# Designing a minibinder for an Actinomadura VOC family protein

Target, a VOC family protein from Actinomadura: MRAFVDRPAELRAEAVRFWAAVTGTEPADGGLLVPAKGDAHVEVRSGAALALEVADVEAALTVARALGAEAIEAGETEAVVRSPGGTVFRLEQWSGAAERSPVVGDADVFQVCVDVPAAAFDEEVAFWSRWTGWPSREAARPEFAVVQPPDAMPFRLLIQRLEDGGPGAHLDLACPDRAATRARHEELGARALRELPWWTVMEDPAGGTYCLIAARPAS

Starting minibinder: MEENLNKEDQKLLEKAKKIAKKRDKKLRKEMGDKADSFQINWHFLPIKDEDGKITGFEIPKVIIKIR

Predicted starting complex, target first:
Amino acid sequence: MRAFVDRPAELRAEAVRFWAAVTGTEPADGGLLVPAKGDAHVEVRSGAALALEVADVEAALTVARALGAEAIEAGETEAVVRSPGGTVFRLEQWSGAAERSPVVGDADVFQVCVDVPAAAFDEEVAFWSRWTGWPSREAARPEFAVVQPPDAMPFRLLIQRLEDGGPGAHLDLACPDRAATRARHEELGARALRELPWWTVMEDPAGGTYCLIAARPAS
Amino acid sequence: MEENLNKEDQKLLEKAKKIAKKRDKKLRKEMGDKADSFQINWHFLPIKDEDGKITGFEIPKVIIKIR
């Protein structure tokens, strides 16, 4: 599973430089951010929020359509899919072994936040939970729901109800020391848009929003 | 959908679930050690006649790589 950093084409090089630095990875062809060990789980790529690797793309897509998703592009080894709430994601044929990367640097991509219009929130949560088989649960705040993959997976999904605006997605980074991480990211060209008690809303050098959150909770 | 099934439809669903359980055991055996790298999620899609009556269930699967 890979989380996507989706930025305008003219700002992609800035996004690659920034996200490689903060994740402690090396950029590869197509914006993949390759760790020293294990598989990549972050990619600078436009047009989707994330990619899932499946054994059978056609079968996974057939079920997704039955659960209310729409195929944007469909192939034998890959597909582009729109969820009921409007989130675009990729299906990719499984290509080999995978191993979770160790955390490098001062922050860890903990979750992809899937932002959906309020009217689509319940359907979006149900889609991801039913299609993947990952259990969903309410978060402490009523605008959030968690869709929890197996522990071996690199990040989880957080579904956020938006009061206004269109569908979107952003990365949430778990930080042992959020203030230190914020300062380091600001030195690398990010800026804080909003400091809140439990998270910091950041803007990367490519103008995209992401969040710094508390350290990854214990399982 | 499971929440809206009458008694007859629920019997068809339970039959489909038993078939899925047997297929799951067979698939995991065929995958061997690779089975630990995947999550296998079995689905139950109603098959309806012209009148909208459920006559059975399709049993597709979504197999997601997890490690």

All structures and binding effects here are computed estimates that experiments would have to confirm.

## V to I at position 62, I to V at position 63

Problem: The starting binder is the current lead. What do these mutations do to its predicted affinity?

Solution: They lower it, so the lead stays. On the binder's second strand, position 62 still packs against target A60, V63 and W131, and position 63 keeps its backbone hydrogen bond to target A55. Binder I64 loses target W134, but the contacts offer no clear explanation.

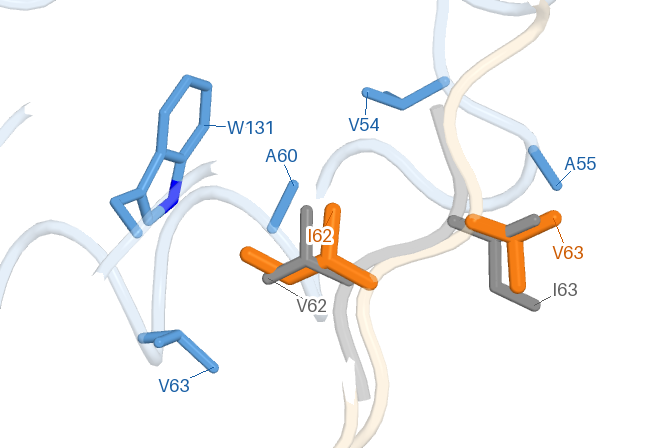
V to I at position 62 and I to V at position 63 near target A55, A60, V63 and W131, with old side chains gray, new ones orange and target residues blue. Here and below, any dashes link polar atoms that lie close in one sampled model; a bond that most other predictions lack is treated as absent in the text.

## Q to H at position 39, H to D at position 43

Problem: Which direction does predicted binding move?

Solution: It stays about flat, and neither mutation is kept. On the first strand, binder H39 hydrogen-bonds to target T132's backbone instead of W134. Binder D43 trades histidine's contacts with target V63 and W131 for a salt bridge to R130, so gains may offset losses.

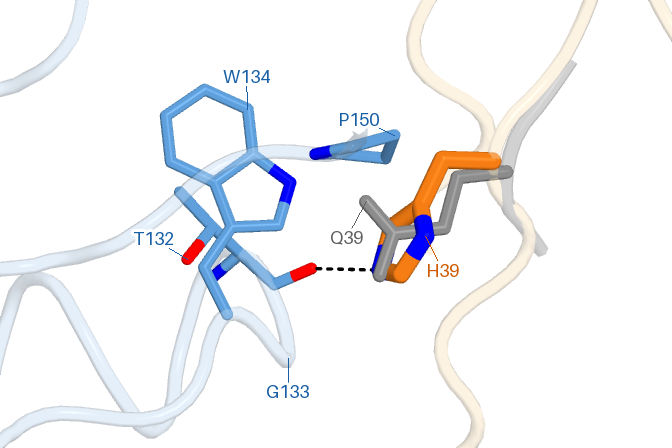
Q to H at position 39, with target T132, W134 and P150.

## M to Q at position 1, R to I at position 67

Problem: Is this design predicted to bind less or more avidly than the current lead?

Solution: About equally, so the lead stands. Binder position 1 only grazes the target either way, and I67 merely brushes target A98, R100 and A152, where arginine rested on A152. Both ends seem peripheral.

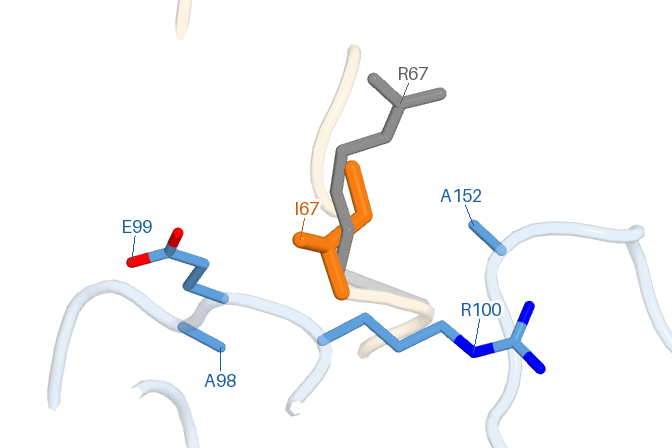
R to I at position 67, with target A98, R100 and A152.

## V to K at position 62, I to T at position 66

Problem: What verdict would you give this pair?

Solution: Very unfavourable; predicted binding falls sharply, and both are discarded. No reliable pose emerges. Binder V62 had sat against target A60, V63 and W131, and I66 against P150 and M153. Charged or polar groups probably suit these greasy patches poorly.

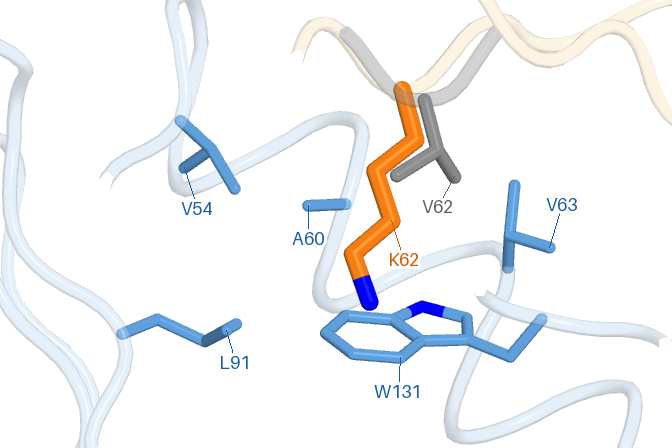
V to K at position 62, overlaid on the lead's pose, with target A60, V63 and W131.

## N to D at position 41, R to K at position 67

Problem: Would these mutations hurt the binder's grip?

Solution: Yes, they are predicted to weaken it and are dropped. Binder N41 hydrogen-bonded to the backbone of target R130 and W131, whereas D41 barely reaches T132 and G133. A negative charge may be unwelcome near backbone carbonyls. Binder K67 retains the contact with target A152.

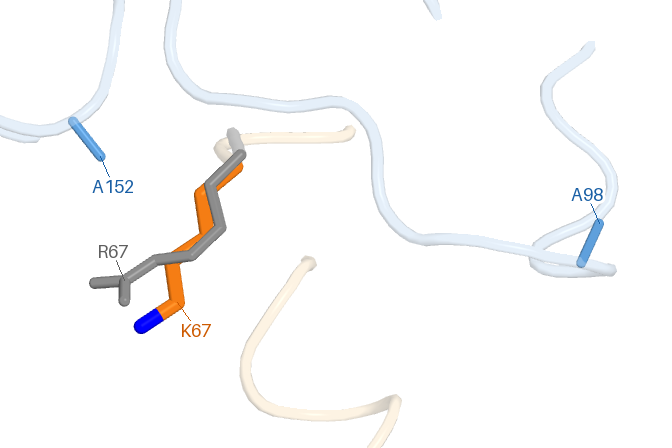
R to K at position 67, with target A98 and A152.

## M to H at position 1, I to Y at position 64

Problem: What does this pair do to predicted affinity?

Solution: It lowers it, leaving the lead in place. Binder H1 gains a hydrogen bond to target R130. Binder Y64 keeps target T132, leaves W134, and adds V54 and W131, hydrogen-bonding to the latter's backbone. Despite these additions, the ring may be too bulky here.

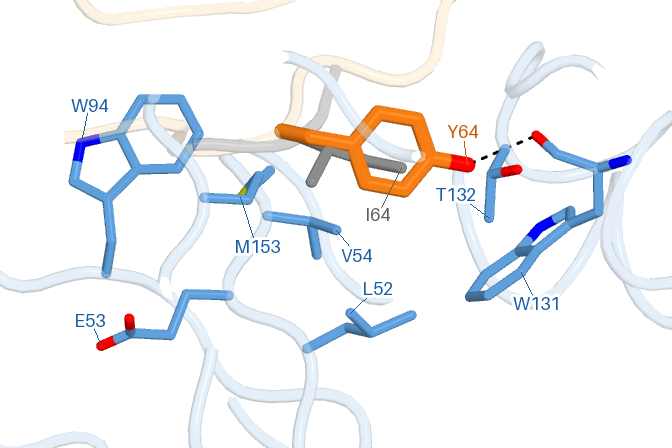
I to Y at position 64, with target V54, W131 and T132.

## K to I at position 65, I to W at position 66

Problem: Which way does predicted binding go?

Solution: Steeply downward, so neither is kept. Binder I65 preserves the backbone bond to target E53 but loses A98 and lysine's positive charge. Binder W66 adds target A152 to P150 and M153, yet tryptophan may fit this spot less well than compact isoleucine.

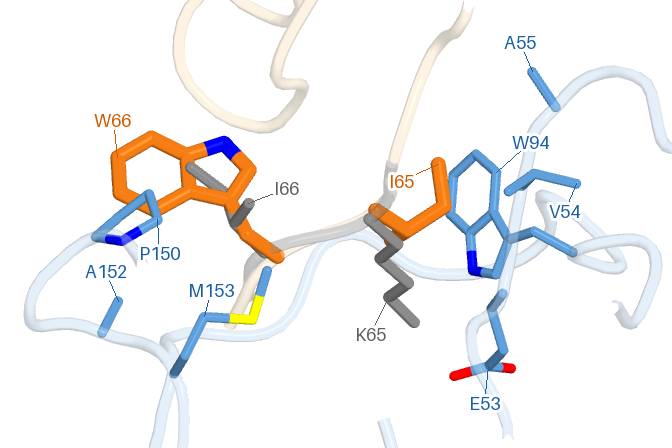
K to I at position 65 and I to W at position 66, with target E53, W94, P150 and M153.

## M to F at position 1, K to I at position 65

Problem: Should this design bind less or more avidly than the current lead?

Solution: About equally in the model, so the lead remains. Binder F1 makes no lasting target contact, while I65 lies against target E53, V54 and W94. Since I65 is tolerated here, W66 probably caused the previous design's drop.

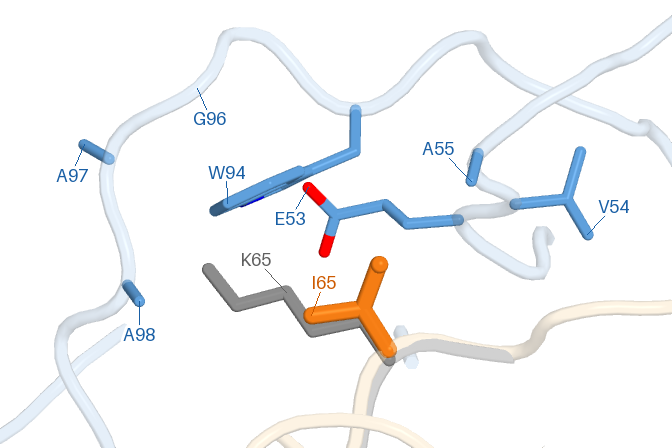
K to I at position 65, with target E53, V54 and W94.

## I to V at position 64, I to N at position 66

Problem: What is your verdict on these mutations?

Solution: Unfavourable; predicted binding goes down, and they are set aside. Binder V64 loses target T132 and only skims E53, V54 and W134. Polar N66 keeps target P150 but loses M153. Thinner hydrophobic packing is a plausible cause.

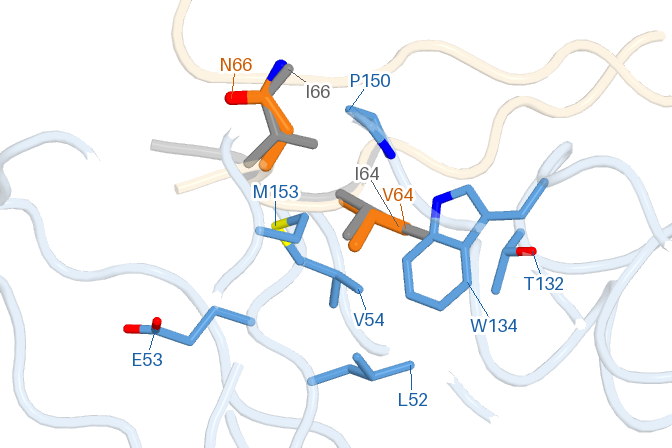
I to V at position 64 and I to N at position 66, with target T132, W134, P150 and M153.

## I to Y at position 63, I to L at position 66

Problem: Would this pair loosen the binder's hold?

Solution: Yes, greatly, by prediction, so the lead is unchanged. Binder Y63 still pairs with target A55, and L66 still meets P150 and M153. These contacts do not explain the loss, though position 66 may need isoleucine's particular branching.

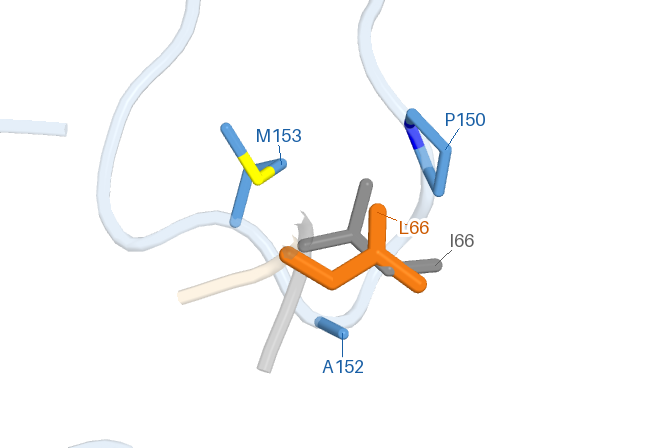
I to L at position 66, with target P150, A152 and M153.

## F to R at position 38, I to V at position 64

Problem: What happens to predicted affinity?

Solution: It drops sharply, and both mutations are rejected. The model cannot place the binder with confidence. Binder F38 had rested on target W94, and I64 on T132 and W134. Replacing an aromatic ring with a charge while shortening I64 may undermine two hydrophobic supports.

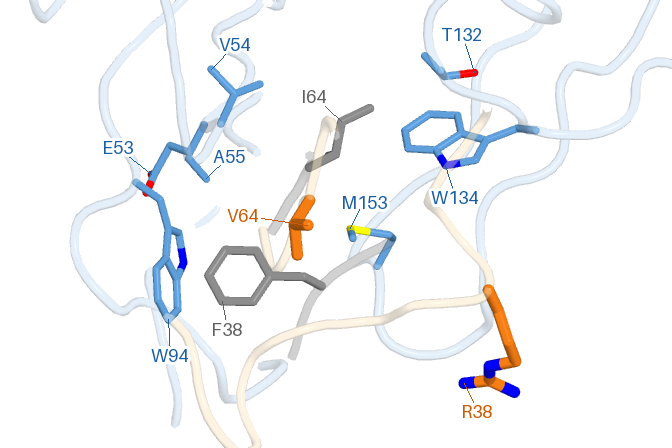
F to R at position 38 and I to V at position 64, with target W94, T132 and W134.

## Q to K at position 39, N to L at position 41

Problem: In which direction does predicted binding shift?

Solution: Downward, so the lead holds. Binder K39 abandons target W134 and P150 for a hydrogen bond to G133's backbone. Binder L41 touches target G133, but its side chain cannot make asparagine's hydrogen bonds. Either loss could matter.

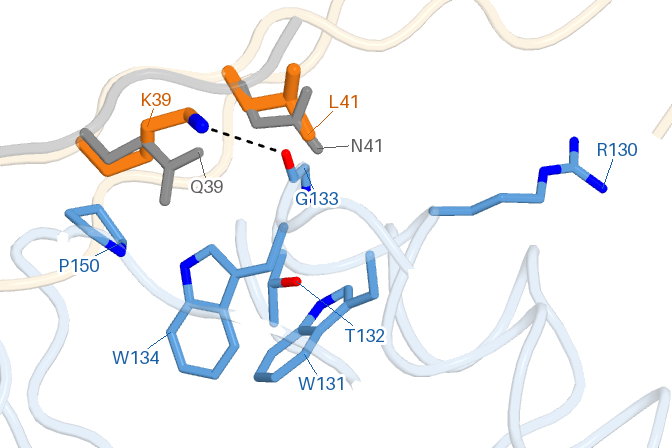
Q to K at position 39 and N to L at position 41, with target R130, W131, G133 and W134.

## Q to K at position 39, N to A at position 41

Problem: Is this design expected to bind less or more avidly than the current lead?

Solution: Less avidly, and it is dropped. Binder K39 only rests against target G133, and small A41 scarcely reaches W131, T132 and G133. Lysine is a shared suspect in this design and the previous one, though never tested alone.

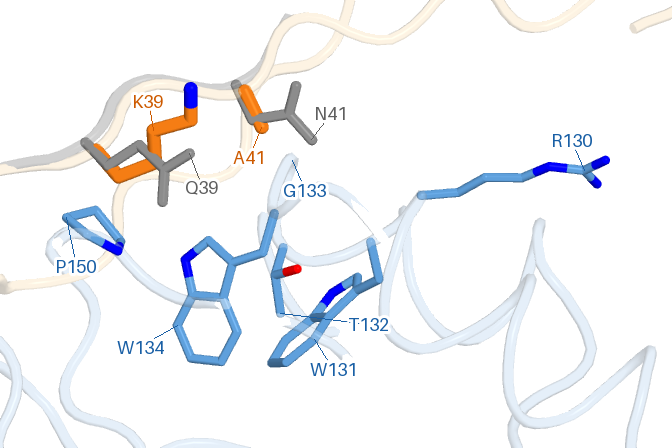
Q to K at position 39 and N to A at position 41, with target W131, T132 and G133.

## Q to E at position 39, R to M at position 67

Problem: How would you judge this pair?

Solution: Unfavourable; predicted binding declines, and the lead stays. Binder E39 keeps glutamine's contacts with target W134 and P150, while M67 moves from target A152 to A98. The contacts explain little, but the added negative charge may be costly.

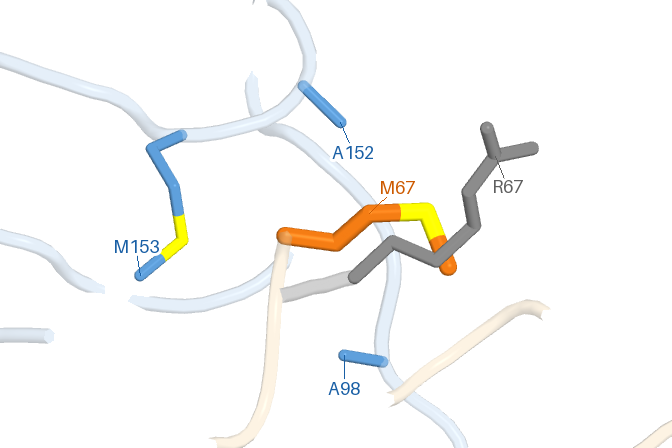
R to M at position 67, with target A98 and A152.

## N to I at position 41, P to R at position 60

Problem: Would these mutations weaken the grip?

Solution: No, predicted binding holds roughly steady, and the lead is retained. Binder I41 packs against target T132 and G133 without hydrogen bonds, and R60 touches target V63 as proline did. Asparagine's bonds may be dispensable, or replacing proline may compensate.

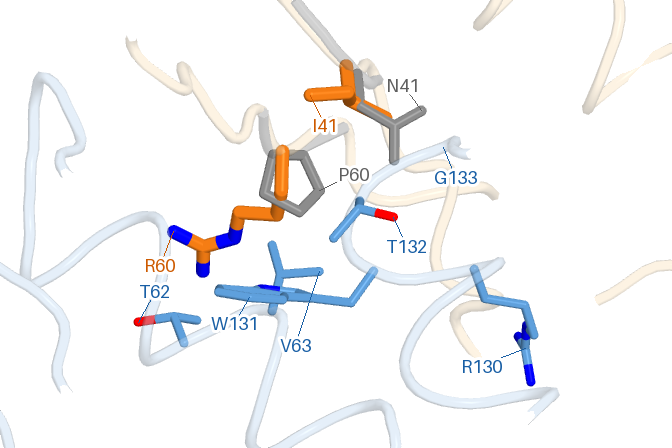
N to I at position 41 and P to R at position 60, with target V63, T132 and G133.

## F to W at position 38, K to R at position 65

Problem: What do these mutations do to predicted affinity?

Solution: They raise it, and this design becomes the current lead. Binder W38 extends from target W94 onto V54 and A55. Binder R65 keeps the backbone bond to target E53 and adds salt bridges to D39 and E53. A broader ring and better charge pairing could both contribute.

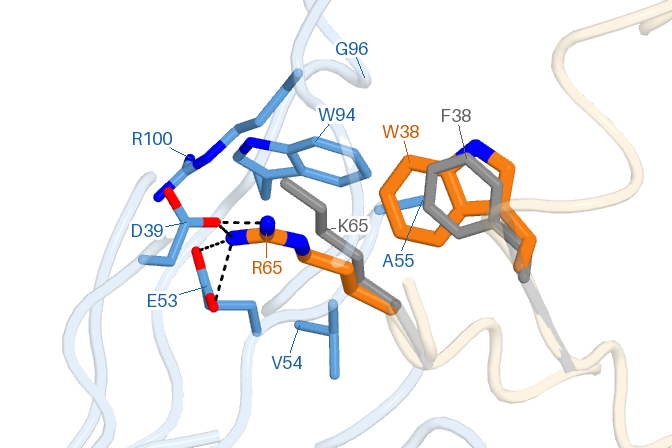
F to W at position 38 and K to R at position 65, with target D39, E53, V54, A55 and W94.

## P to V at position 60, I to R at position 63

Problem: Which direction does predicted binding move from the lead carrying W38 and R65?

Solution: Upward, and both mutations are kept. Binder V60 adds target A59 to V63, and valine generally suits strands better than proline. Binder R63 preserves the contacts with target A55, while N41's hydrogen bonding shifts from target R130 and W131 to T132. Neither mutation can be credited alone.

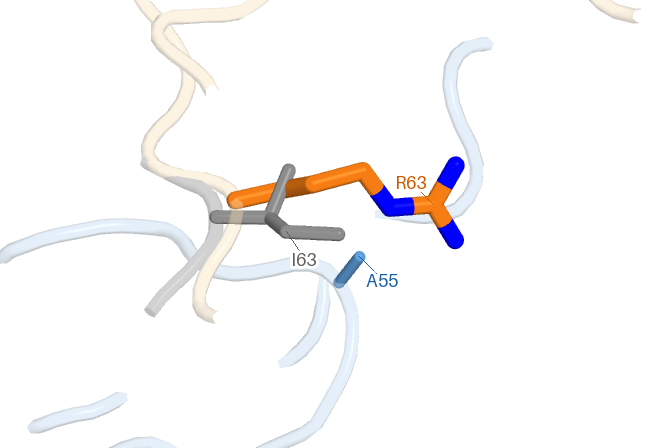
I to R at position 63, with target A55.

## What this target wants

The best design carries W38, V60, R63 and R65 and is predicted to bind far better than the start, with a confidently modelled interface: MEENLNKEDQKLLEKAKKIAKKRDKKLRKEMGDKADSWQINWHFLPIKDEDGKITGFEIVKVRIRIR

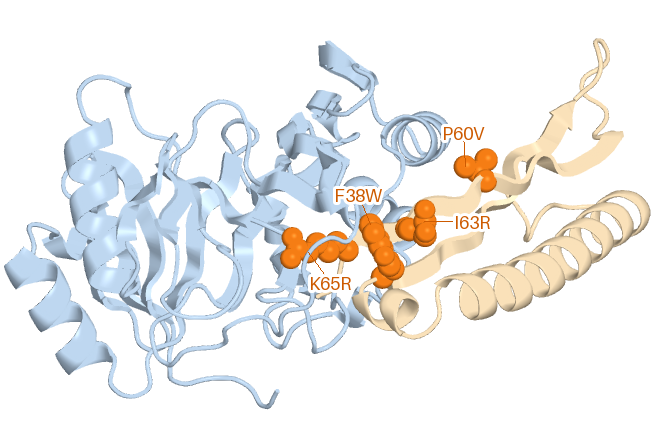
The final complex, with the target pale blue, the binder pale orange and mutated side chains as orange spheres.

The predictions favor a binder strand whose positions 63 and 65 pair with the backbone of target A55 and E53. Around it, they favor a large aromatic at 38 against target W94, arginine at 65 for target D39 and E53, and valine at 60 against target A59 and V63. Position 63 accepts arginine, and the chain ends seem less important.

They also favor keeping binder V62, I64 and I66, whose branched hydrophobic side chains meet target A60 and V63, T132, and P150 and M153, respectively. Every design altering one of them fares worse, although each carries two mutations. Neutral, polar Q39, N41 and H43 suit the target's W131 to W134 stretch, with some substitutions tolerated.

On these predictions, avoid charge at binder positions 38, 39, 41 and 62, and changes of size or branching at 62, 64 and 66, even when they add contacts.